# Substitutions in a nanobody modelled against a NUDIX hydrolase

The target is an NTP pyrophosphohydrolase (NUDIX hydrolase) from Pseudomonadota.

Target sequence: MDPVICTVDVVLLTLTAEGLEVALLKREHAPFKGVAALPGGYIHARTDTDARDAARRVLLDKTGIAAPYLEQLATFSGAARDPRGWSVSIAYYALVPAATIAQAERHEVRLYSVDRLPPLPFDHGDIIETAVSRLRSKSQYSSLPCHLLGEVFTLPQLQRVYEVLMGESINKVSFRRKMTEMDMLDPVDGQFDSSGAHRPAQLYRLKPAFREQLQLLERGL

Starting nanobody, numbered sequentially along the chain: DVQLVESGGGSVQAGGSLRLSCAASGKIRSIVRMGWFRQAPGKEREGVAAGLAGSDSTYYADSVKGRFTVSLDNAENTVYLQMNSLKPEDTALYYCAALIRRESPGGGGRSRQYWGQGTQVTVSS

Modelled complex:
Amino acid sequence: MDPVICTVDVVLLTLTAEGLEVALLKREHAPFKGVAALPGGYIHARTDTDARDAARRVLLDKTGIAAPYLEQLATFSGAARDPRGWSVSIAYYALVPAATIAQAERHEVRLYSVDRLPPLPFDHGDIIETAVSRLRSKSQYSSLPCHLLGEVFTLPQLQRVYEVLMGESINKVSFRRKMTEMDMLDPVDGQFDSSGAHRPAQLYRLKPAFREQLQLLERGL
Amino acid sequence: DVQLVESGGGSVQAGGSLRLSCAASGKIRSIVRMGWFRQAPGKEREGVAAGLAGSDSTYYADSVKGRFTVSLDNAENTVYLQMNSLKPEDTALYYCAALIRRESPGGGGRSRQYWGQGTQVTVSS
């Protein structure tokens, strides 16, 4: 009886000035050594408590990023996706601000626009496409876009993230009204300070109920 | 709606060579990867070699490294397996396997896994 190869892969997404980007690393081993790929690895049955724990470990080991927003995406499986034989990947996606990736100082991690991906091994292209579609579709009804910003942010910063993910402009007055209705944010004492003589802007943070678990709202944007 | 057709199998003496080919036809938007598996009598199917579309990167099983060469012709949607220095242990049914995105009128561009019917390779001592 041949064992099934069981792995996790993580689609680590961030938002930069260039748009939505995914973190990839060159593979160190066969098959496809030197090809850019998702952070991934085998499940360690003795030490991982479950697949989510494996995904968290793999992400930390490969990218240096601890405790991002992390959600299971889907299972990708079959005999033809891996040239070695039958395999399964329990895929996750993660959201972080771009500064978090820079602060991890992992030089082997490179960001690629989700619209201009290099050749990818296995079915990693499908995994990334699925994650981007999931993020875009769920963002309209959720706090997911907040995880692409720092712990505190202004409403203009958040509006830009929603607009990039949804692919359309949003009226500023309408956006502010919808944020009030969705009731996901707490104002924070203090002010956004930018270089130059800008007027202060109100800072916000996610309410605790939205920080670690996805909560879909009945009425979104 | 996508089909894989292998050719080039046959019988050879040990030390000989064969070249397998596999052409993908049908409503193909793009090839992600094509490669070869084999199954000897009484054994499990095993991966042999594979090429990645858009890259020079390849995979070879340890048992065939240095003897087999895989190449992928993206323009013809065809993968080749050049098998040199053949041994009796290479006797098997060789399958083409591919990860291919189908043409879709409205969307849904995810790839699917396709398999050929297999072509027999027999190496006599």

All structures were computed, and the effect of each substitution was inferred from the modelled interface rather than measured.

## Step 1

Leu52Phe/Arg101Tyr/Ser111Pro made predicted binding much weaker than in the starting design, which remained the incumbent. Leu52, in CDR2, had packed against the target's Phe32, Val35, Leu120 and Pro121. In CDR3, Arg101 had formed salt bridges to target Asp126 and Glu129, and Ser111 had hydrogen-bonded to Asp126. Tyrosine lacks the charge, and proline has neither hydroxyl nor backbone NH, but the variant could not be placed reliably, leaving the cause open.

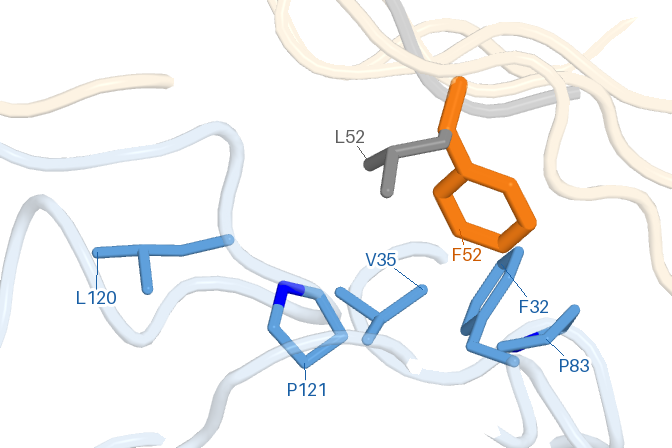
Leu52Phe, laid onto the earlier design's pose near target Phe32, Val35, Leu120 and Pro121, with the old side chain gray, the new one orange and target residues blue. Here and below, any dashes link polar atoms that lie close in one sampled model; only those that persist from model to model count as bonds in the text.

## Step 2

Ser57Tyr/Tyr59Phe/Arg101Asp was predicted to destabilize the complex severely. Tyr57 gained a hydrogen bond to the target's Phe32 backbone, but Phe59 kept only target Pro31 and Pro83, losing Phe32 and Arg84. Asp101 put a negative charge near an acidic helix and found no lasting partner.

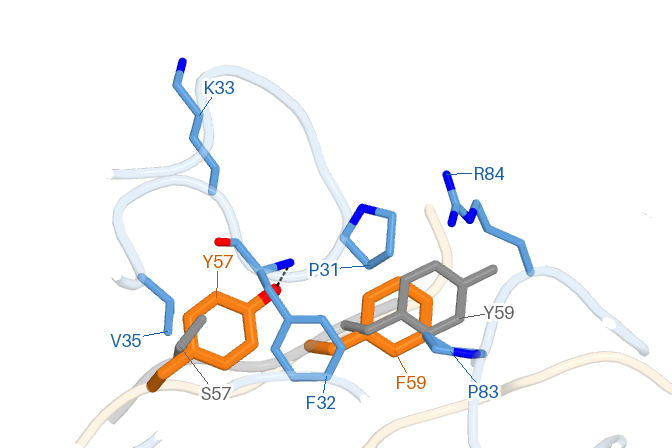
Tyr59Phe and Ser57Tyr beside target Pro31, Phe32, Val35, Pro83 and Arg84.

## Step 3

With Leu52Met/Ser57Ala/Thr58Val, predicted binding improved, and this variant became the incumbent. Met52 kept leucine's partners and added the target's Pro119, perhaps because a longer, flexible chain follows that nonpolar surface better. Ala57 still lay against target Phe32, which Val58, like threonine, only grazed. The individual contributions were not separated.

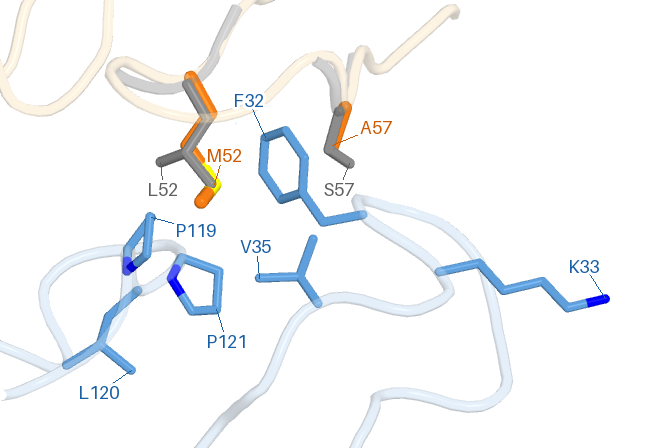
Leu52Met and Ser57Ala with target Phe32, Val35, Pro119, Leu120 and Pro121.

## Step 4

Ser111Leu reduced predicted binding. Leucine packed against the target's Asp123 and Asp126 but lost serine's hydrogen bonds to Asp126, and the binder's Arg101 lost its salt bridge to the same residue. Nonpolar bulk was probably a poor exchange beside these carboxylates.

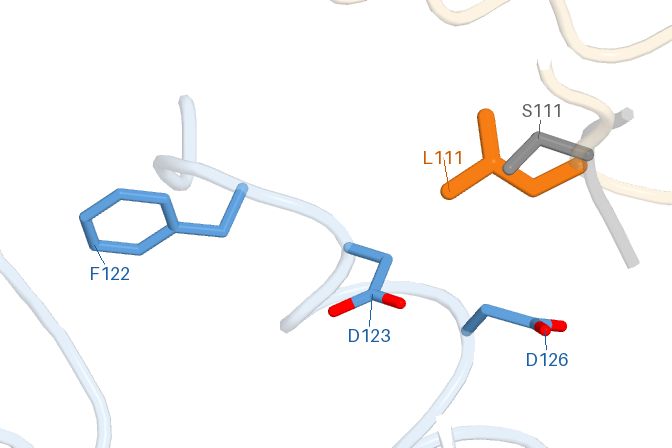
Ser111Leu near target Phe122, Asp123 and Asp126.

## Step 5

Predicted binding was far weaker with Val32Lys/Ser55Val/Arg110Trp. Arg110 had rested on the target's Phe76 and Asp126, whereas tryptophan only brushed Asp126. Lys32, in CDR1, lost valine's marginal contact with target Phe122. Val55 reached target Pro119, but the binder's Met52 let go of Pro121.

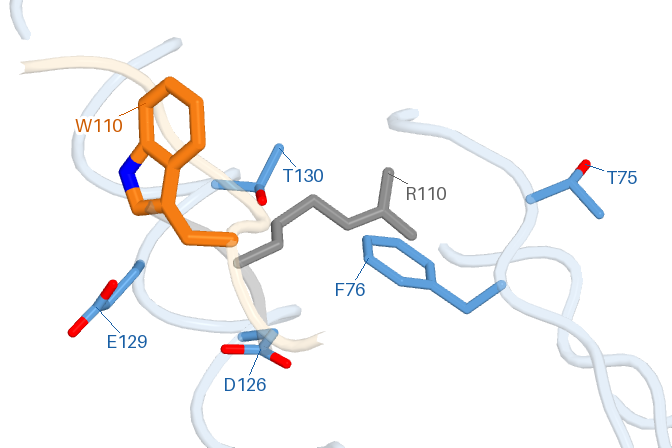
Arg110Trp with target Phe76, Asp126 and Glu129.

## Step 6

Arg33Tyr was predicted to stabilize the complex and was carried forward. Arginine had hydrogen-bonded to the backbone of the target's Ala80 and Arg81. Tyrosine kept the Ala80 bond and packed against Ala80, Arg81 and Pro83, while the binder's Ala50 gained Pro83 and Leu99 gained target Phe122. A ring with a polar tip seems to suit this loop, covering the proline while still bonding to the backbone.

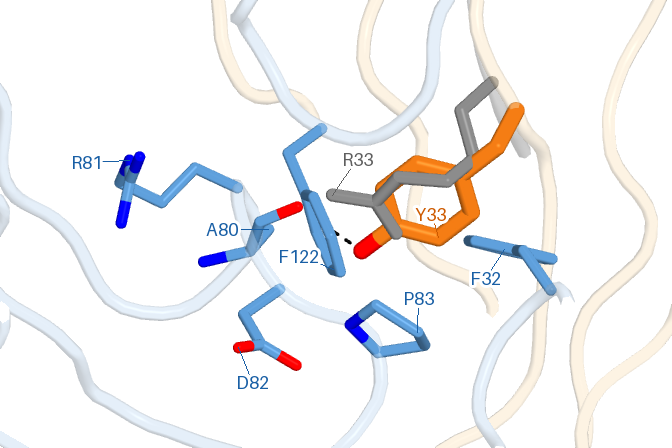
Arg33Tyr against target Ala80, Arg81, Asp82 and Pro83.

## Step 7

Val32Met/Ala57Val/Val58Leu/Arg101Leu weakened predicted binding. Val57 added the target's Val35, but Met32 remained peripheral and Leu58 had no persistent contact. Leu101 gave up both of arginine's salt bridges, and the binder's Leu99 slipped off target Phe122. Either loss could have contributed.

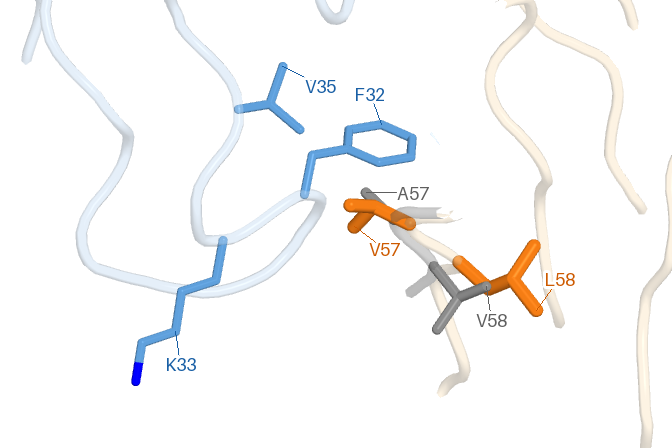
Ala57Val and Val58Leu near target Phe32, Lys33 and Val35.

## Step 8

Val32Phe/Arg110Asn/Ser111His/Gln113Val sharply reduced predicted binding. His111 lost serine's hydrogen bonds to the target's Asp126, and Asn110 lost target Phe76. Gln113 had bonded to the backbone of target Ser77, Ala79 and Ala80, whereas valine merely packed on Ala80. The ring at binder position 32 added no real packing.

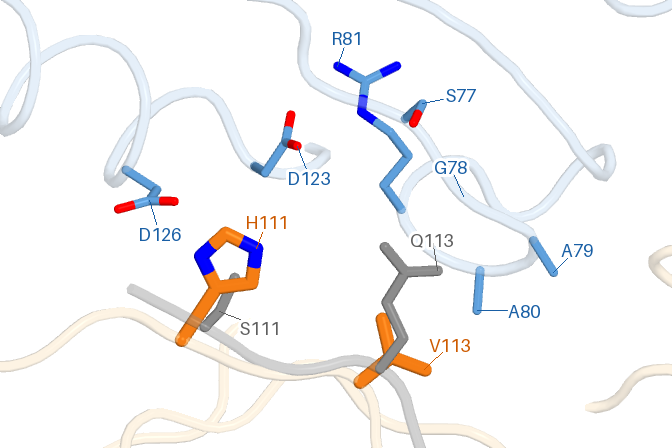
Gln113Val and Ser111His with target Ser77, Ala79, Ala80 and Asp126.

## Step 9

Ser111Thr left predicted binding essentially unchanged, so serine stayed. Threonine preserved both backbone and side-chain hydrogen bonds to the target's Asp126 and added some packing. Taken with the leucine result, this suggested that a small hydroxyl-bearing residue suits the position.

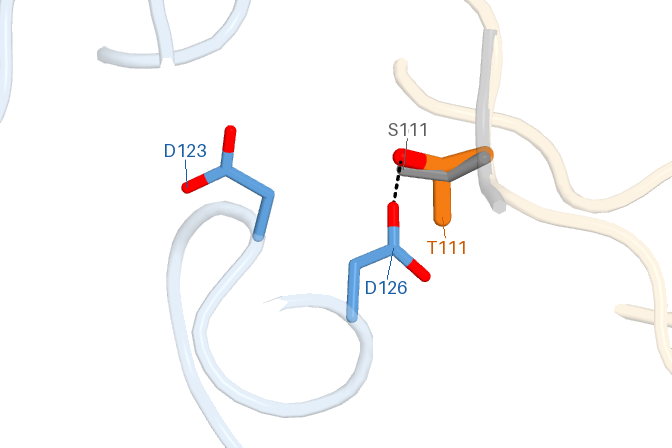
Ser111Thr beside target Asp123 and Asp126.

## Step 10

For Tyr33Trp/Ala50Asp/Tyr59Lys/Leu99Arg, predicted binding was much weaker. The original residues had packed around the target's Pro83 or, for Leu99, against Phe122 and Asp123. Introducing three charges and a larger ring may have disrupted that packing, but no trustworthy model of the complex emerged to show it.

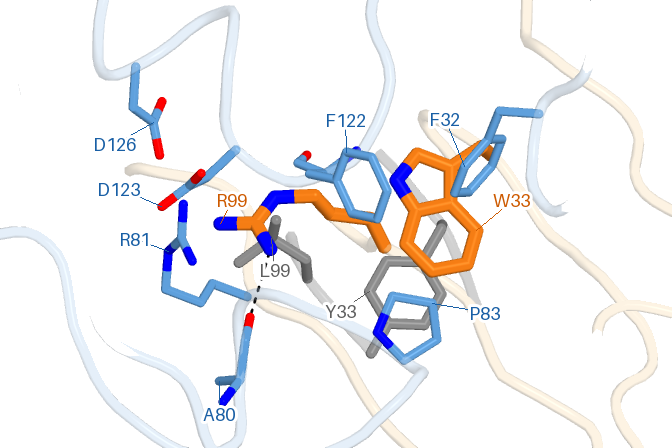
Tyr33Trp and Leu99Arg with target Ala80, Pro83, Phe122 and Asp123.

## Step 11

Ser55Thr/Val58Thr/Gly109Leu/Gln113Gly gave stronger predicted binding and became the incumbent. Thr55 packed on the target's Pro119, while Thr58 and Leu109 used their backbones to hydrogen-bond with target Phe32 and Glu129. The binder's Tyr33 and Ala50 also closed onto Phe32, and its Val32 onto Pro121. Gly113 gave up glutamine's hydrogen bonds, which were evidently dispensable in this combination. The gain could not be assigned to one substitution.

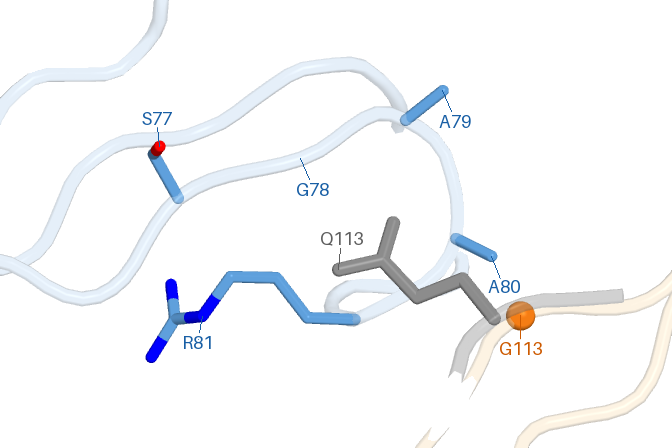
Gln113Gly beside target Ser77, Gly78, Ala79, Ala80 and Arg81.

## Step 12

Gly54Ala/Thr55Leu/Leu99Lys was predicted to destabilize the complex. Ala54 packed on the target's Pro119 and Leu55 added Val35. Lys99, however, lost target Phe122 and kept only Arg81, a residue of like charge. The binder's Tyr33 and Ala50 also left target Phe32.

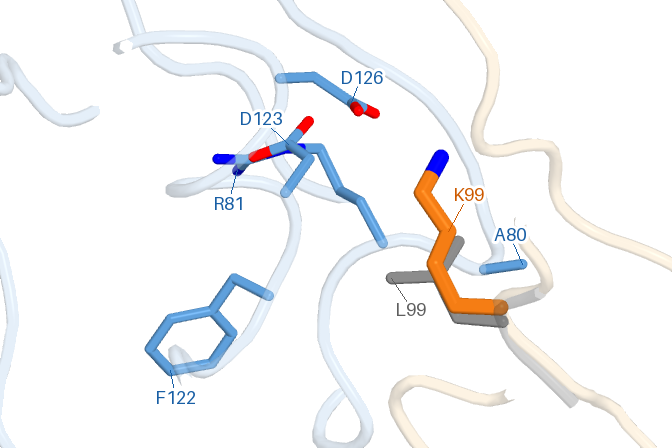
Leu99Lys near target Arg81, Phe122 and Asp123.

## Step 13

Predicted binding fell steeply with Tyr59Leu/Leu99Met/Ser111Trp. Leu59 retained tyrosine's partners, but Met99 traded the target's Phe122 for Asp123. Trp111 lay across target Gly125, Asp126 and Glu129 without serine's hydrogen bonds, echoing step 4. Binder Thr58 also lost its backbone bond to target Phe32.

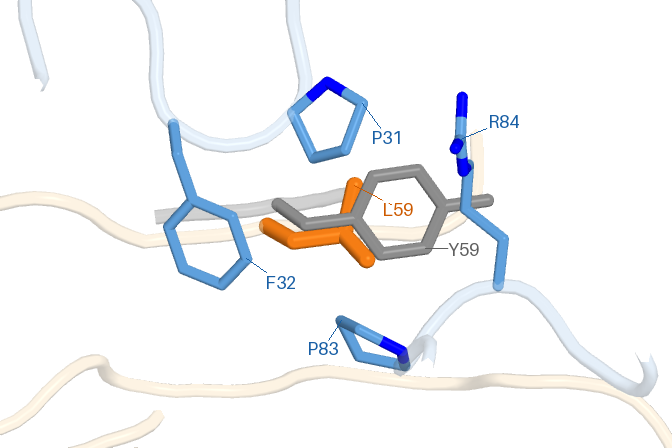
Tyr59Leu against target Pro31, Phe32, Pro83 and Arg84.

## Step 14

Gly54Pro made no appreciable difference to predicted binding and was not kept. Proline packed on the target's Pro119, which glycine had scarcely reached. The CDR2 loop apparently tolerated the rigid residue but gained little from the contact.

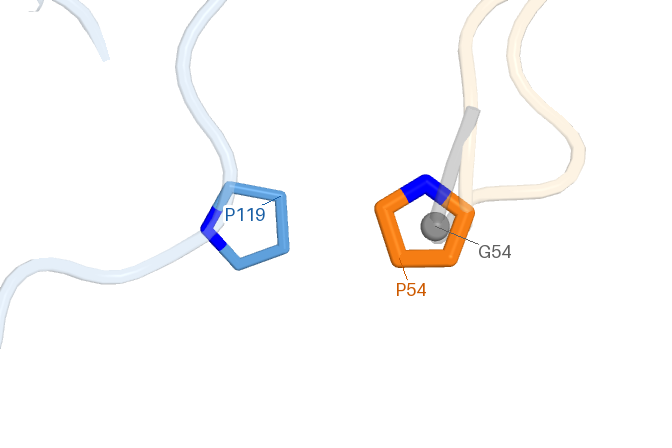
Gly54Pro beside target Pro119.

## Step 15

With Gly51Ala/Ala53Ser/Thr58Ser/Arg101Lys, predicted binding was about the same, and the incumbent stood. Ala51 and Ser53 contributed little contact, and Ser58 kept the backbone bond to the target's Phe32. Lys101 lost the salt bridges to target Asp126 and Glu129 at no evident net cost. Those bridges may matter less than they appeared to, or a nearby positive charge may suffice.

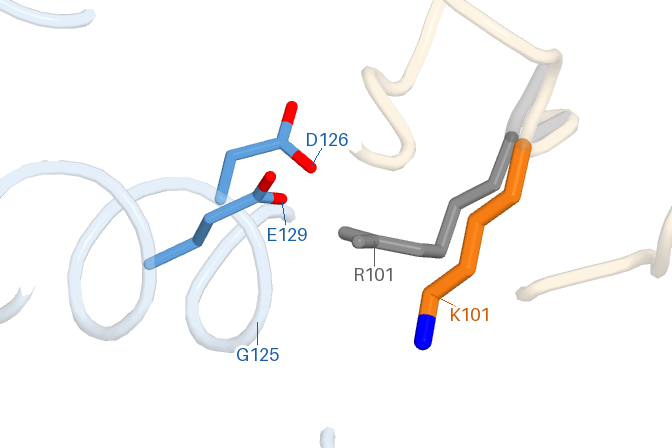
Arg101Lys near target Gly125, Asp126 and Glu129.

## Step 16

Gly54Phe/Leu99Val/Leu109Asp led to weaker predicted binding. Phe54 packed on the target's Pro119, but the shorter Val99 no longer reached Phe122. Asp109 lost the backbone bond to target Glu129 and brought another carboxylate toward the acidic helix, probably an unfavorable pairing.

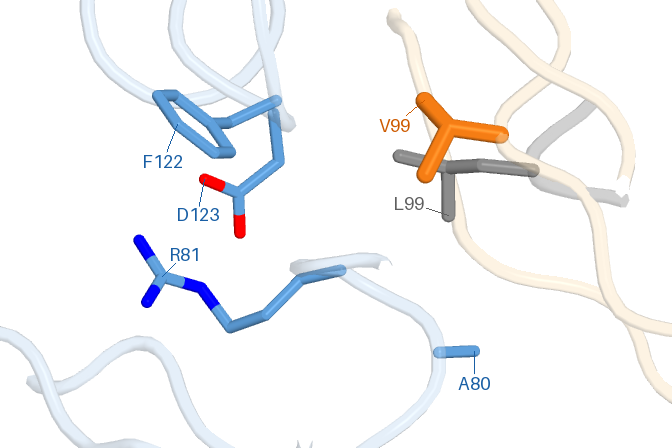
Leu99Val with target Ala80, Arg81, Phe122 and Asp123.

## Step 17

Tyr33Arg/Tyr59Met/Leu99Ile/Arg110Ser greatly reduced predicted binding. Arg33 regained its bond to the target's Arg81 backbone but lost packing on Ala80, undoing the substitution favored in step 6. Met59 kept tyrosine's partners and added target Phe32. Ile99 lost target Phe122, and Ser110 lost the salt bridge that arginine had by then formed with Glu129.

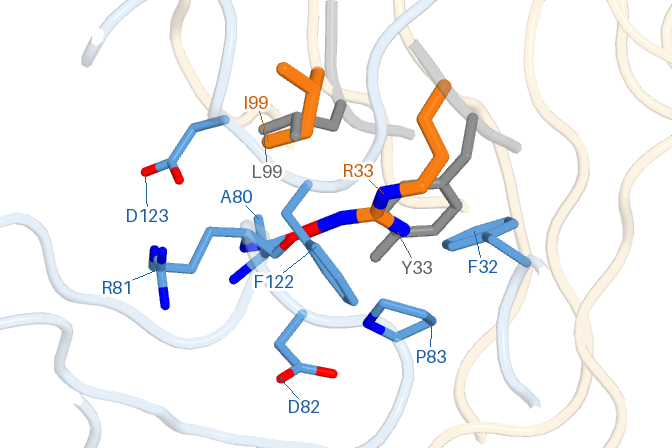
Tyr33Arg and Leu99Ile with target Ala80, Arg81, Pro83 and Phe122.

## What the predictions favor

The best design came from step 11. It had a confidently modelled interface and much stronger predicted binding than the start, from which it differed by Arg33Tyr/Leu52Met/Ser55Thr/Ser57Ala/Gly109Leu/Gln113Gly.

Final sequence: DVQLVESGGGSVQAGGSLRLSCAASGKIRSIVYMGWFRQAPGKEREGVAAGMAGTDATYYADSVKGRFTVSLDNAENTVYLQMNSLKPEDTALYYCAALIRRESPGGGLRSRGYWGQGTQVTVSS

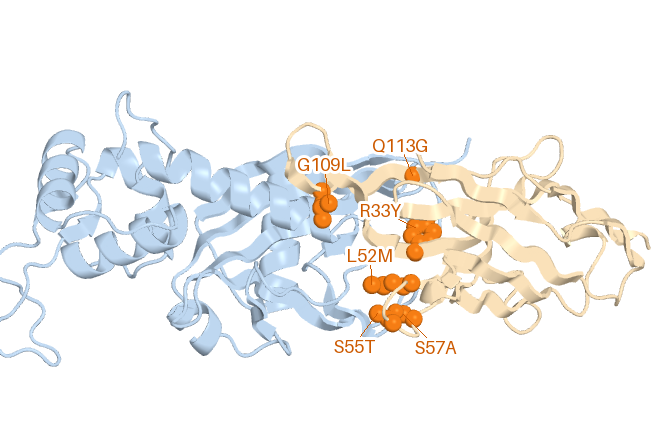
The whole final complex, with the target pale blue, the binder pale orange and side chains that differ from the start as orange spheres.

Against the target's nonpolar patch of Phe32, Val35 and Pro119 to Phe122, the predictions favor uncharged packing residues: Met52, Ala57, Thr55 and Leu99, with a backbone hydrogen bond from position 58. Every replacement of Leu99 accompanied weaker predicted binding and, wherever contacts could be read, loss of Phe122, although none was tested alone.

At the target's loop from Ala79 to Gly85, they favor Tyr33, which combines ring packing with a hydrogen bond to the backbone. It is supported by a small Ala50, framework Phe37 and Trp115, and Tyr59, whose replacements appeared only in much poorer combinations.

At the target's acidic Asp126 and Glu129, they favor serine or threonine at binder position 111 and, less certainly, positive residues at 101 and 110. The changes to avoid are bulk at 111, acidic residues facing this helix, and new charges in the packed regions, though the last two rest on combined substitutions.